Researcher: The target is phycobilisome degradation protein NblA from an unclassified Leptolyngbyaceae: MYAQATLPFPLSEQLVDEIRLSRKITRQNQWLLMRLLSNQLELNTHQAALVRKMHEWLQQGRVRVVD

The starting antibody Fv, numbered sequentially along each chain, is: VH: EVQLLESGGGLVQPGGSLRLSCAASGFTFSKYGMSWVRQAPGKGLEWVSAISGSGDSTYYADSVKGRFTISRDNSKNTLYLQMNSLRAEDTAVYYCAKGLSSRGLSDFWGQGTLVTVSS VL: DIQMTQSPSSLSASVGDRVTITCRASQSIGDGLNWYQQKPGKAPKLLIYANSILKSGVPSRFSGSGSGTDFTLTISSLQPEDFATYYCQQDESDPATFGQGTKVEIK

Here is the predicted structure of the unmutated complex.
């Protein structure tokens, strides 16, 4: 029996695409992203790809943190 | 279930006008950007226009600027494309597409409506 | 406007083959590249966005790679249902632009 991952924020294709286009991530969402990267528990392959992509954008400076 | 239904296509003479409509259902229309993409018979895809979920931002391909106007009515869940000064080169199937987010990317597509510009 | 050039224009391959399609942008677009599949008589379907994010429900045999100006769509093991035309599209810079398409035919 496998438990489905429950995320602290609505990780979705819509959210990721919004961040990509605006080039902005809120400080709250950036903190939550870093927690997911640290604890990467029970993320399916699709969710892991979304998290990794957002992290890449932050590392590259393509996305900046805003309030 | 997401549904997009285009209408308003038809035969028109060069210099004429048409207004395309796209009726949307199955999602919160105002949260998503919308776009028009066209495909001439036997040819590839050409992006035409896009509009943000709120309607505040509009975008056009150079080939249609000044002739085409994209708009939306969020109370009616409807996207529009007003096409003026039509040319033979505008002959195509016109697709309505829903974005993944409040802007741009074409996630879900309707089945299209044919516009033919011919004498 | 950013021009997108796909190659090849068409290809034939057997079921089970690894297929690659390339797309080149006339200037850097970061990872702002998307891939679409279109079957005859149908509207296009989004496969991959932001270069490498597979759209929900798309089979894992599809993948995207590259960055900057050079991008590749890979089908790791071609299936009969993959007969289609594939388009790349950039959305990093307005106006968004498509490649001219690559037709994939099954031998």
């Amino acid at each position: 029996m496998y438990a489905q991952a429950t995320l602290p924020f609505p990780l979705s294709e819509q959210l990721v695409d919004e961040i990509r286009l605006s080039r902005k991530i809120t400080r709250q969402n950036q903190w939550l992203l870093m927690r997911l990267l640290s604890n990467q528990l029970e993320l399916n392959t699709h969710q892991a790809a979304l998290v990794r992509k957002m992290h890449e954008w932050l590392q590259q400076g393509r996305v900046r943190v805003v309030d | 279930e997401v549904q997009l239904l285009e209408s308003g296509g038809g035969l028109v003479q060069p210099g004429g006008s048409l207004r395309l409509s796209c009726a949307a259902s199955g999602f919160t229309f105002s949260k998503y950007g919308m776009s028009w993409v066209r495909q001439a018979p036997g040819k590839g895809l050409e992006w035409v226009s896009a509009i943000s979920g709120s309607g505040d931002s509009t975008y056009y391909a150079d080939s249609v600027k000044g002739r085409f106007t994209i708009s939306r009515d969020n109370s009616k869940n409807t996207l529009y494309l007003q096409m003026n000064s039509l040319r033979a080169e505008d002959t195509a199937v016109y697709y309505c597409a829903k974005g993944l987010s409040s802007r741009g990317l074409s996630d879900f597509w309707g089945q299209g409506t044919l516009v033919t510009v011919s004498s | 406007d950013i021009q997108m050039t796909q190659s090849p224009s068409s290809l034939s391959a057997s079921v089970g083959d690894r297929v690659t399609i390339t797309c080149r942008a006339s200037q850097s677009i970061g990872d702002g590249l998307n891939w679409y599949q279109q079957k005859p008589g149908k509207a296009p379907k989004l496969l991959i966005y932001a270069n490498s994010i597979l759209k929900s429900g798309v089979p894992s045999r599809f993948s995207g790679s590259g960055s900057g100006t050079d991008f590749t769509l890979t089908i790791s093991s071609l299936q009969p249902e993959d007969f289609a035309t594939y388009y790349c599209q950039q959305d990093e810079s307005d106006p968004a632009t498509f490649g001219q398409g690559t037709k994939v035919e099954i031998k």

Modeller: All structures and shifts in binding here are computed, and none has been checked by measurement.

Researcher: What about phenylalanine in place of both light Gly30 in CDR-L1, which grazes the target's Arg62, and light framework Tyr49, which packs against and hydrogen-bonds to the target's Glu13?

Modeller: The pair is predicted to strengthen binding greatly and becomes the current lead. Light Phe30 lies against Arg62, though light Asp31 loses its salt bridge there. Light Phe49 still covers Glu13, without the hydrogen bond. Added aromatic packing may help, but neither swap is isolated.

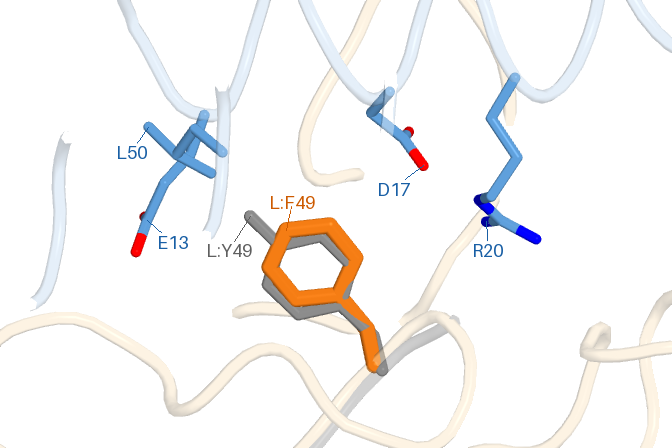
Phenylalanine in place of light Tyr49 near Glu13 and Leu50, with the old side chain gray, the new orange and target residues blue. The close-ups each come from a single predicted structure, whose polar contacts are dashed; some don't hold up in repeat predictions, and the text doesn't count them.

Researcher: Next, arginine in place of heavy Gly53, aspartate in place of light Ser52 and histidine in place of light Lys55? The glycine has no stable contact, the serine hydrogen-bonds to target Lys53, and the lysine salt-bridges target Glu13.

Modeller: This ranks higher, so all three carry forward. Heavy Arg53 pairs with target Glu18, light Asp52 with target Arg52 and Lys53, and light His55 packs and hydrogen-bonds at Glu13. Complementary charge probably contributes.

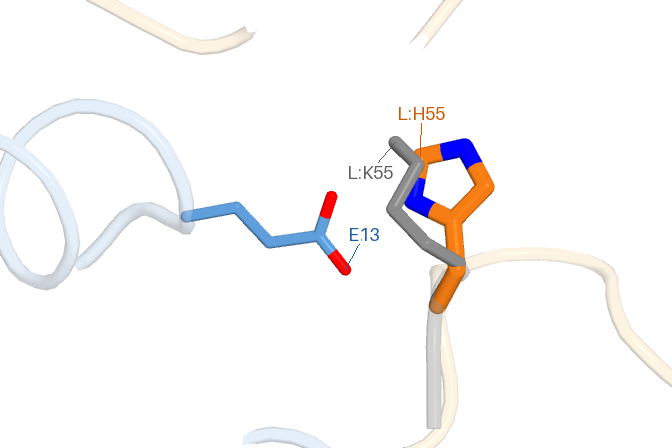
Histidine in place of light Lys55, beside target Glu13.

Researcher: Light Asp31 now salt-bridges the target's Arg20, Arg23 and Arg62, and light Asp91 pairs with Arg20. What about serine in place of Asp31 and glycine in place of Asp91?

Modeller: The ranking is about level, so the current lead stays. Light Ser31 hydrogen-bonds to target Trp57, light Gly91's backbone bonds to Arg20, and light Phe30 packs more widely, perhaps offsetting the lost salt bridges.

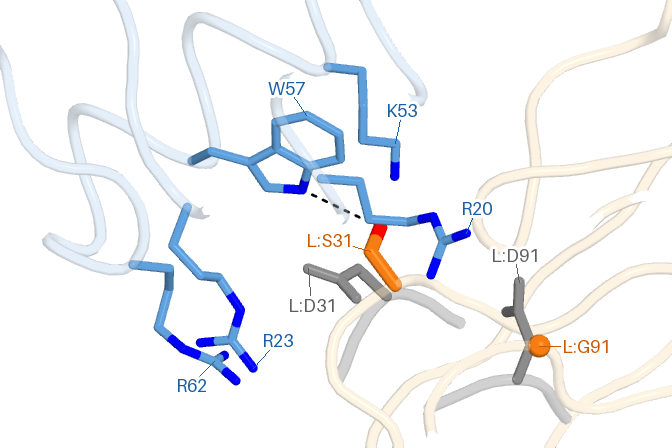
Serine in place of light Asp31 and glycine in place of light Asp91, near target Arg20, Arg23 and Trp57.

Researcher: And glycine in place of heavy Arg53, with aspartate in place of heavy Ser102, whose backbone bonds to target Glu18?

Modeller: That is predicted to be harmless, but isn't kept. Both positions let go of Glu18, while heavy Arg103 settles against target Leu21, possibly compensating.

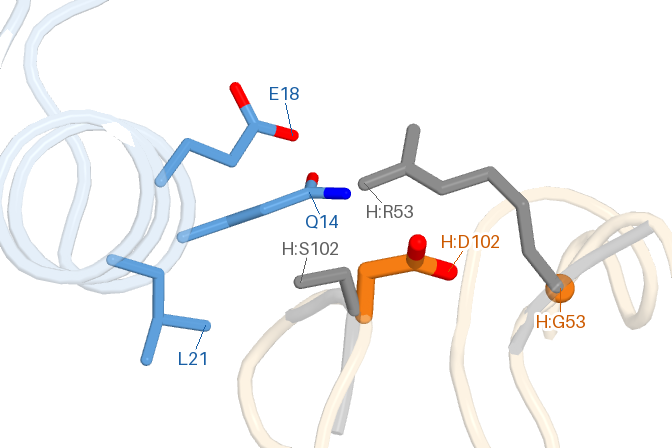
Glycine in place of heavy Arg53 and aspartate in place of heavy Ser102, near target Glu18 and Leu21.

Researcher: Heavy Ser101, in CDR-H3, hydrogen-bonds to target Asp17. Suppose we put threonine in its place, tyrosine in place of light Phe49 and glutamine in place of light His55, both contacts of Glu13?

Modeller: Binding is predicted to weaken sharply. Heavy Thr101 loses the hydrogen bond, light Tyr49 bonds to target His46, and light Gln55 hardly reaches Glu13. Backbone bonds from light Leu54 and Ser56 vanish too, suggesting a loosened CDR-L2.

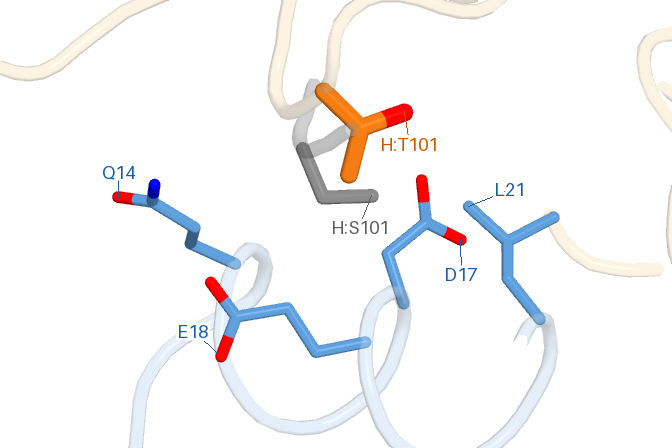
Threonine in place of heavy Ser101, near target Asp17 and Leu21.

Researcher: What about tyrosine in place of heavy Ser101, plus phenylalanine in place of heavy Tyr32, which packs and hydrogen-bonds at target Gln14?

Modeller: It ranks about the same and is set aside. Heavy Tyr101 spreads along the target helix from Gln14 to Leu21. That may balance losing the Gln14 hydrogen bond and heavy Arg53's salt bridge.

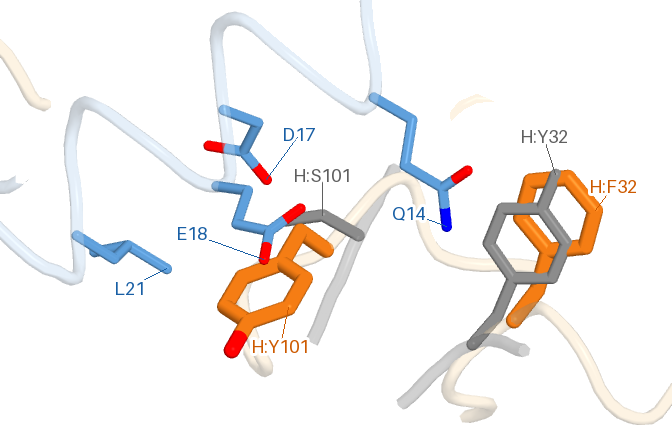
Tyrosine in place of heavy Ser101 and phenylalanine in place of heavy Tyr32, along target Gln14, Asp17, Glu18 and Leu21.

Researcher: Serine in place of light His55, the Glu13 contact, and glutamate in place of light Asp91, the Arg20 partner?

Modeller: This variant ranks lower. Light Glu91 preserves the salt bridge, whereas light Ser55 only brushes Glu13, making the missing histidine the likelier cause.

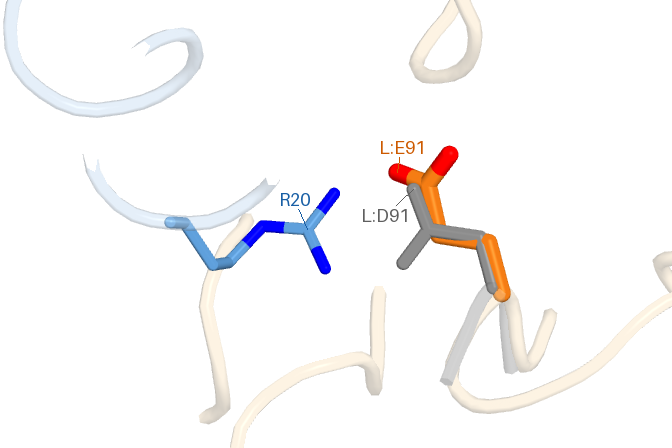
Glutamate in place of light Asp91, beside target Arg20.

Researcher: Serine in place of light Asp31 again, now with asparagine in place of light Asp52? Both aspartates pair with basic target residues.

Modeller: Predicted binding is essentially unchanged, and the current lead holds. Light Ser31 bonds to target Trp57 and light Asn52 to target Lys53, so neutral polar groups seem adequate here.

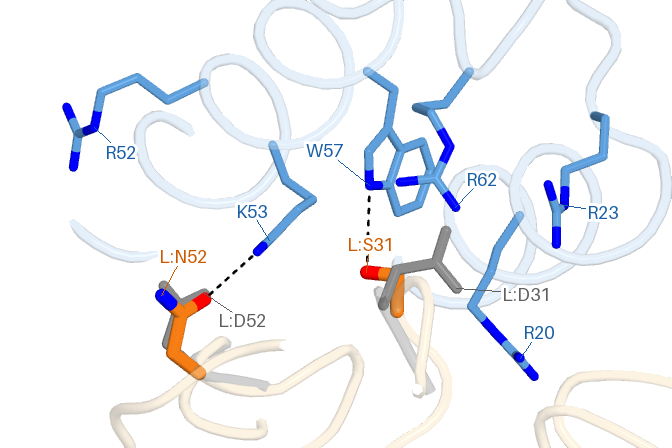
Serine in place of light Asp31 and asparagine in place of light Asp52, near target Arg20, Lys53 and Trp57.

Researcher: How about histidine in place of heavy Tyr32, isoleucine in place of heavy Arg53 and serine in place of light Phe49? The originals contact the target's Gln14, Glu18 and Glu13, respectively.

Modeller: Together they are predicted to be harmful. All three contacts fade or disappear. Heavy Arg53 was dispensable in an earlier combination, so I suspect the lost aromatic packing.

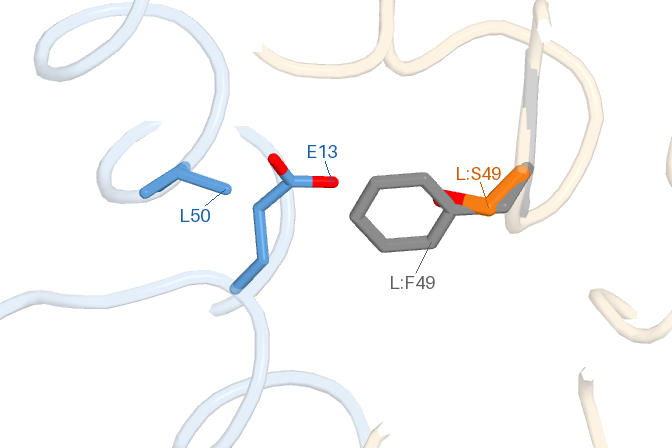
Serine in place of light Phe49, near target Glu13 and Leu50.

Researcher: Heavy Leu100 rests on the target's Glu13 and Asp17, while light Ser93 has no lasting contact. Isoleucine in place of Leu100, and glycine in place of Ser93?

Modeller: They are predicted to be harmless, without displacing the current lead. Heavy Ile100 keeps only Glu13, and light Gly93 stays clear of the target. A similar hydrophobic side chain apparently suffices.

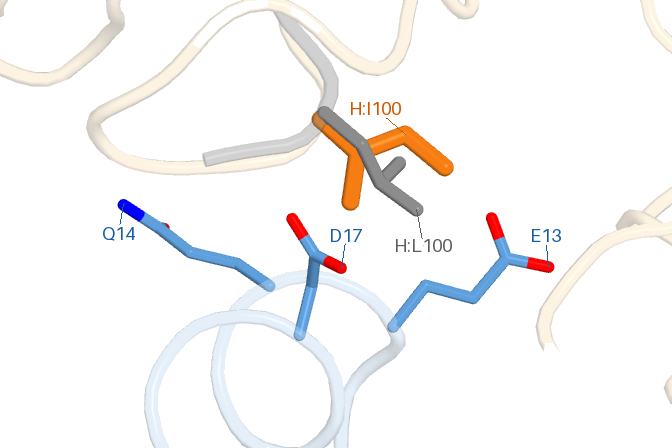
Isoleucine in place of heavy Leu100, near target Glu13 and Asp17.

Researcher: Take aspartate in place of heavy Ser102, the backbone contact to Glu18, with threonine in place of light Pro95, which has no stable target contact.

Modeller: That is predicted to be helpful and becomes the current lead. Neither new residue makes a firm contact. Heavy Arg103 gains target Leu21 and light Asp31 bonds to Trp57, but heavy Tyr32's hydrogen bond and light Asp52's bridge to target Arg52 go. The contacts don't clearly explain the gain.

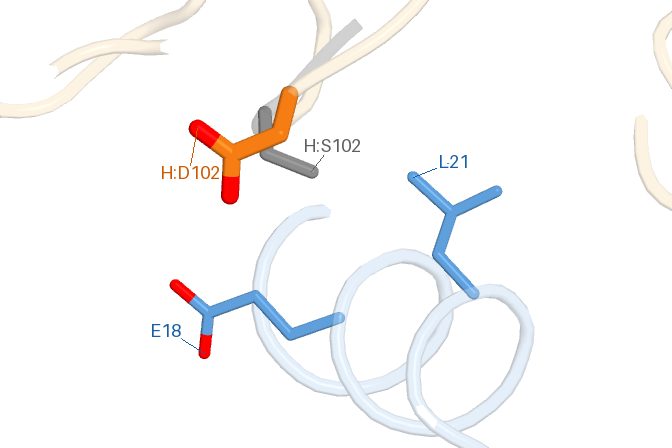
Aspartate in place of heavy Ser102, near target Glu18 and Leu21.

Researcher: Now glycine in place of heavy Ser101, threonine in place of light Phe49 and asparagine in place of light Asp91? Those currently hold the target's Asp17, Glu13 and Arg20, respectively.

Modeller: It ranks lower. Light Asn91 hydrogen-bonds to Asp17 and Arg20, but heavy Gly101 loses contact and light Thr49 scarcely meets Glu13. The smaller residues probably leave this helix less well covered.

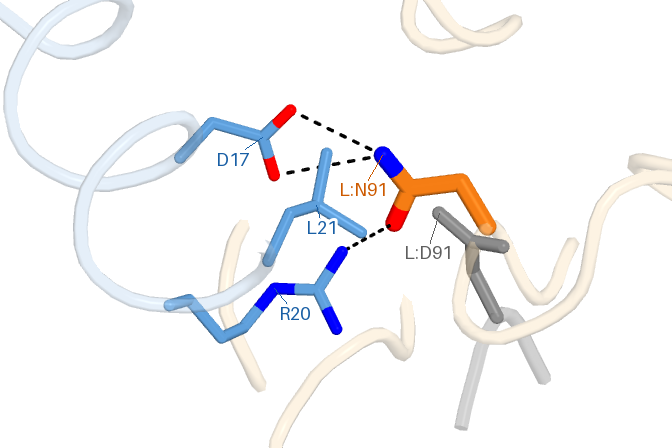
Asparagine in place of light Asp91, near target Asp17 and Arg20.

Researcher: In CDR-L2, light Asp52 pairs with target Lys53, light Ile53 packs on target Leu50 and Lys53, and light Leu54's backbone bonds to target His46. What about tryptophan in place of Asp52, leucine in place of Ile53 and phenylalanine in place of Leu54?

Modeller: The variant ranks far lower. Its placement on the target is too uncertain to read contacts from. Crowding by the large rings is only a guess.

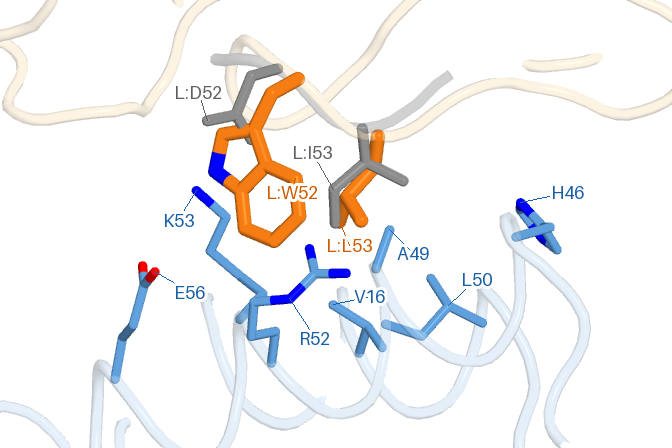
Tryptophan in place of light Asp52 and leucine in place of light Ile53, overlaid on the earlier pose near target Leu50 and Lys53.

Researcher: Tryptophan in place of heavy Lys31, arginine in place of heavy Ser101 and alanine in place of light Ser56? The originals hydrogen-bond to the target's Gln14, Asp17 and Glu13, respectively.

Modeller: These are predicted to weaken binding substantially. Light Ala56 keeps its backbone bond and heavy Arg101 pairs with Glu18. However, the Gln14 and Asp17 bonds go, as does heavy Arg103's packing on Leu21, which may outweigh the new salt bridge.

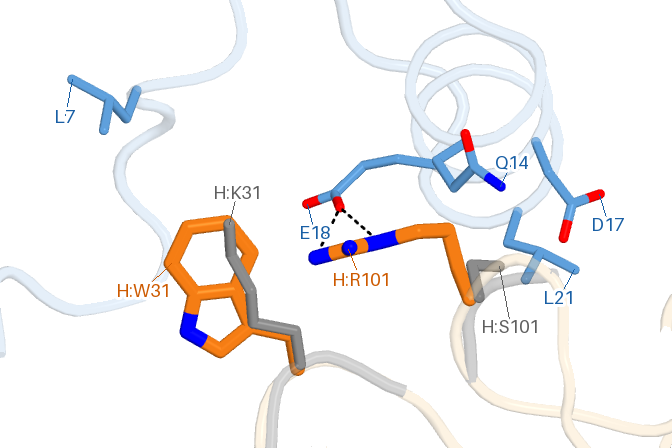
Tryptophan in place of heavy Lys31 and arginine in place of heavy Ser101, near target Gln14 and Glu18, with the old binder overlaid on the new pose.

Researcher: And glycine in place of heavy Arg53, Glu18's partner, with tyrosine in place of both light Phe30 and Phe49, which lie against Arg62 and Glu13?

Modeller: This is predicted to be very harmful. The Glu18 bridge disappears, although light Tyr30 hydrogen-bonds to target Gln60 and light Tyr49 to Glu13. Burying hydroxyls may cost more than those bonds repay, but the contacts don't settle it.

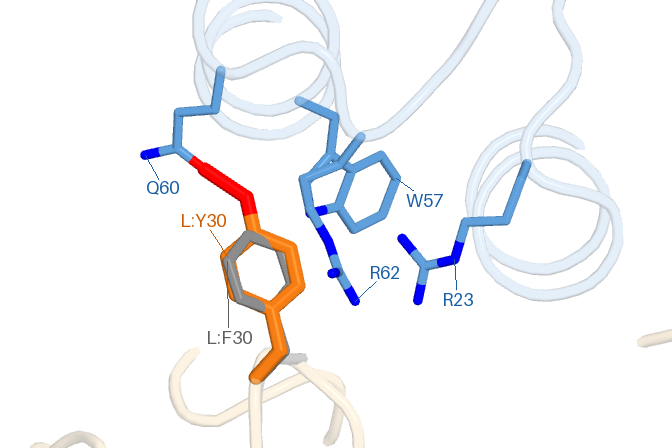
Tyrosine in place of light Phe30, near target Trp57, Gln60 and Arg62.

Researcher: What about tyrosine in place of heavy Ser101, Asp17's partner, with aspartate in place of heavy Arg103, which packs on Leu21 near target Arg20?

Modeller: It ranks much lower. The pose moves, heavy Asp103 barely reaches Leu21, and heavy Arg53 loses Glu18. Tyrosine was tolerated in another combination, so suspicion falls on the aspartate, perhaps repelled by the target's Asp17 and Glu18.

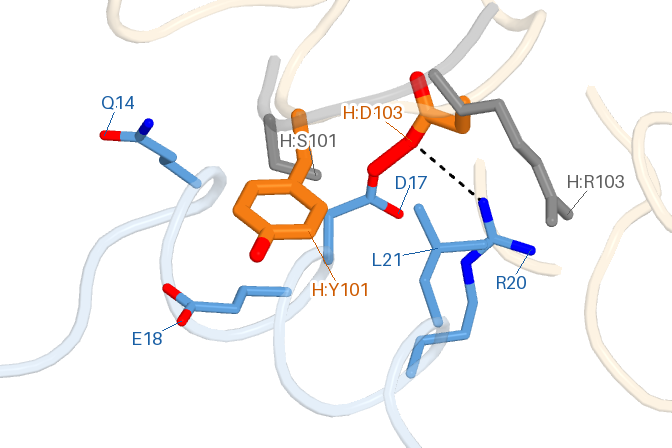
Tyrosine in place of heavy Ser101 and aspartate in place of heavy Arg103, near target Asp17, Glu18 and Leu21.

Researcher: Which design comes out best?

Modeller: The current lead, carrying heavy Arg53 and Asp102 with light Phe30, Phe49, Asp52, His55 and Thr95. It is predicted to bind far more strongly than the start, with a confidently modelled interface: VH: EVQLLESGGGLVQPGGSLRLSCAASGFTFSKYGMSWVRQAPGKGLEWVSAISRSGDSTYYADSVKGRFTISRDNSKNTLYLQMNSLRAEDTAVYYCAKGLSDRGLSDFWGQGTLVTVSS VL: DIQMTQSPSSLSASVGDRVTITCRASQSIFDGLNWYQQKPGKAPKLLIFANDILHSGVPSRFSGSGSGTDFTLTISSLQPEDFATYYCQQDESDTATFGQGTKVEIK

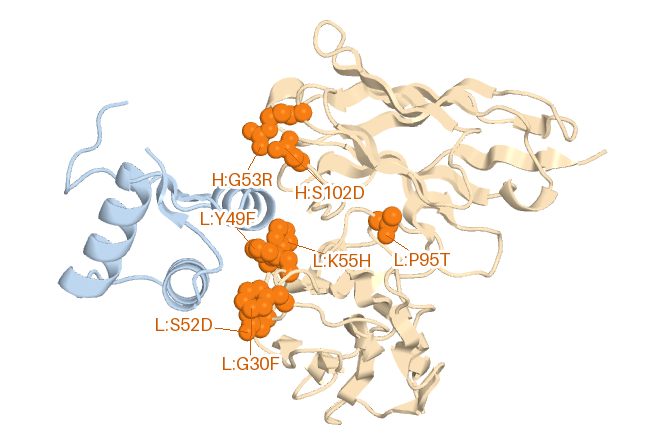
The final complex, with the target pale blue, the binder pale orange and changed side chains as orange spheres.

Researcher: So what does this target want?

Modeller: With the caveat that swaps always came in groups, the predictions favor light Phe49 and His55 against target Glu13, and light Phe30 against Arg62. Along the target helix from Gln14 to Leu21, they favor an aromatic ring at heavy 32, a hydrophobic residue at heavy 100, serine's hydrogen bond at heavy 101 and arginine's long chain at heavy 103. Light Ile53 and the CDR-L2 backbone hold the target's other contacted helix.

Salt bridges look more negotiable: heavy Arg53 suits Glu18, and light Asp31, Asp52 and Asp91 suit basic patches, yet each is replaceable in some combination. The predictions argue against tyrosine or small residues at light 49, serine or glutamine at light 55, bulky rebuilding of CDR-L2, and an acid at heavy 103.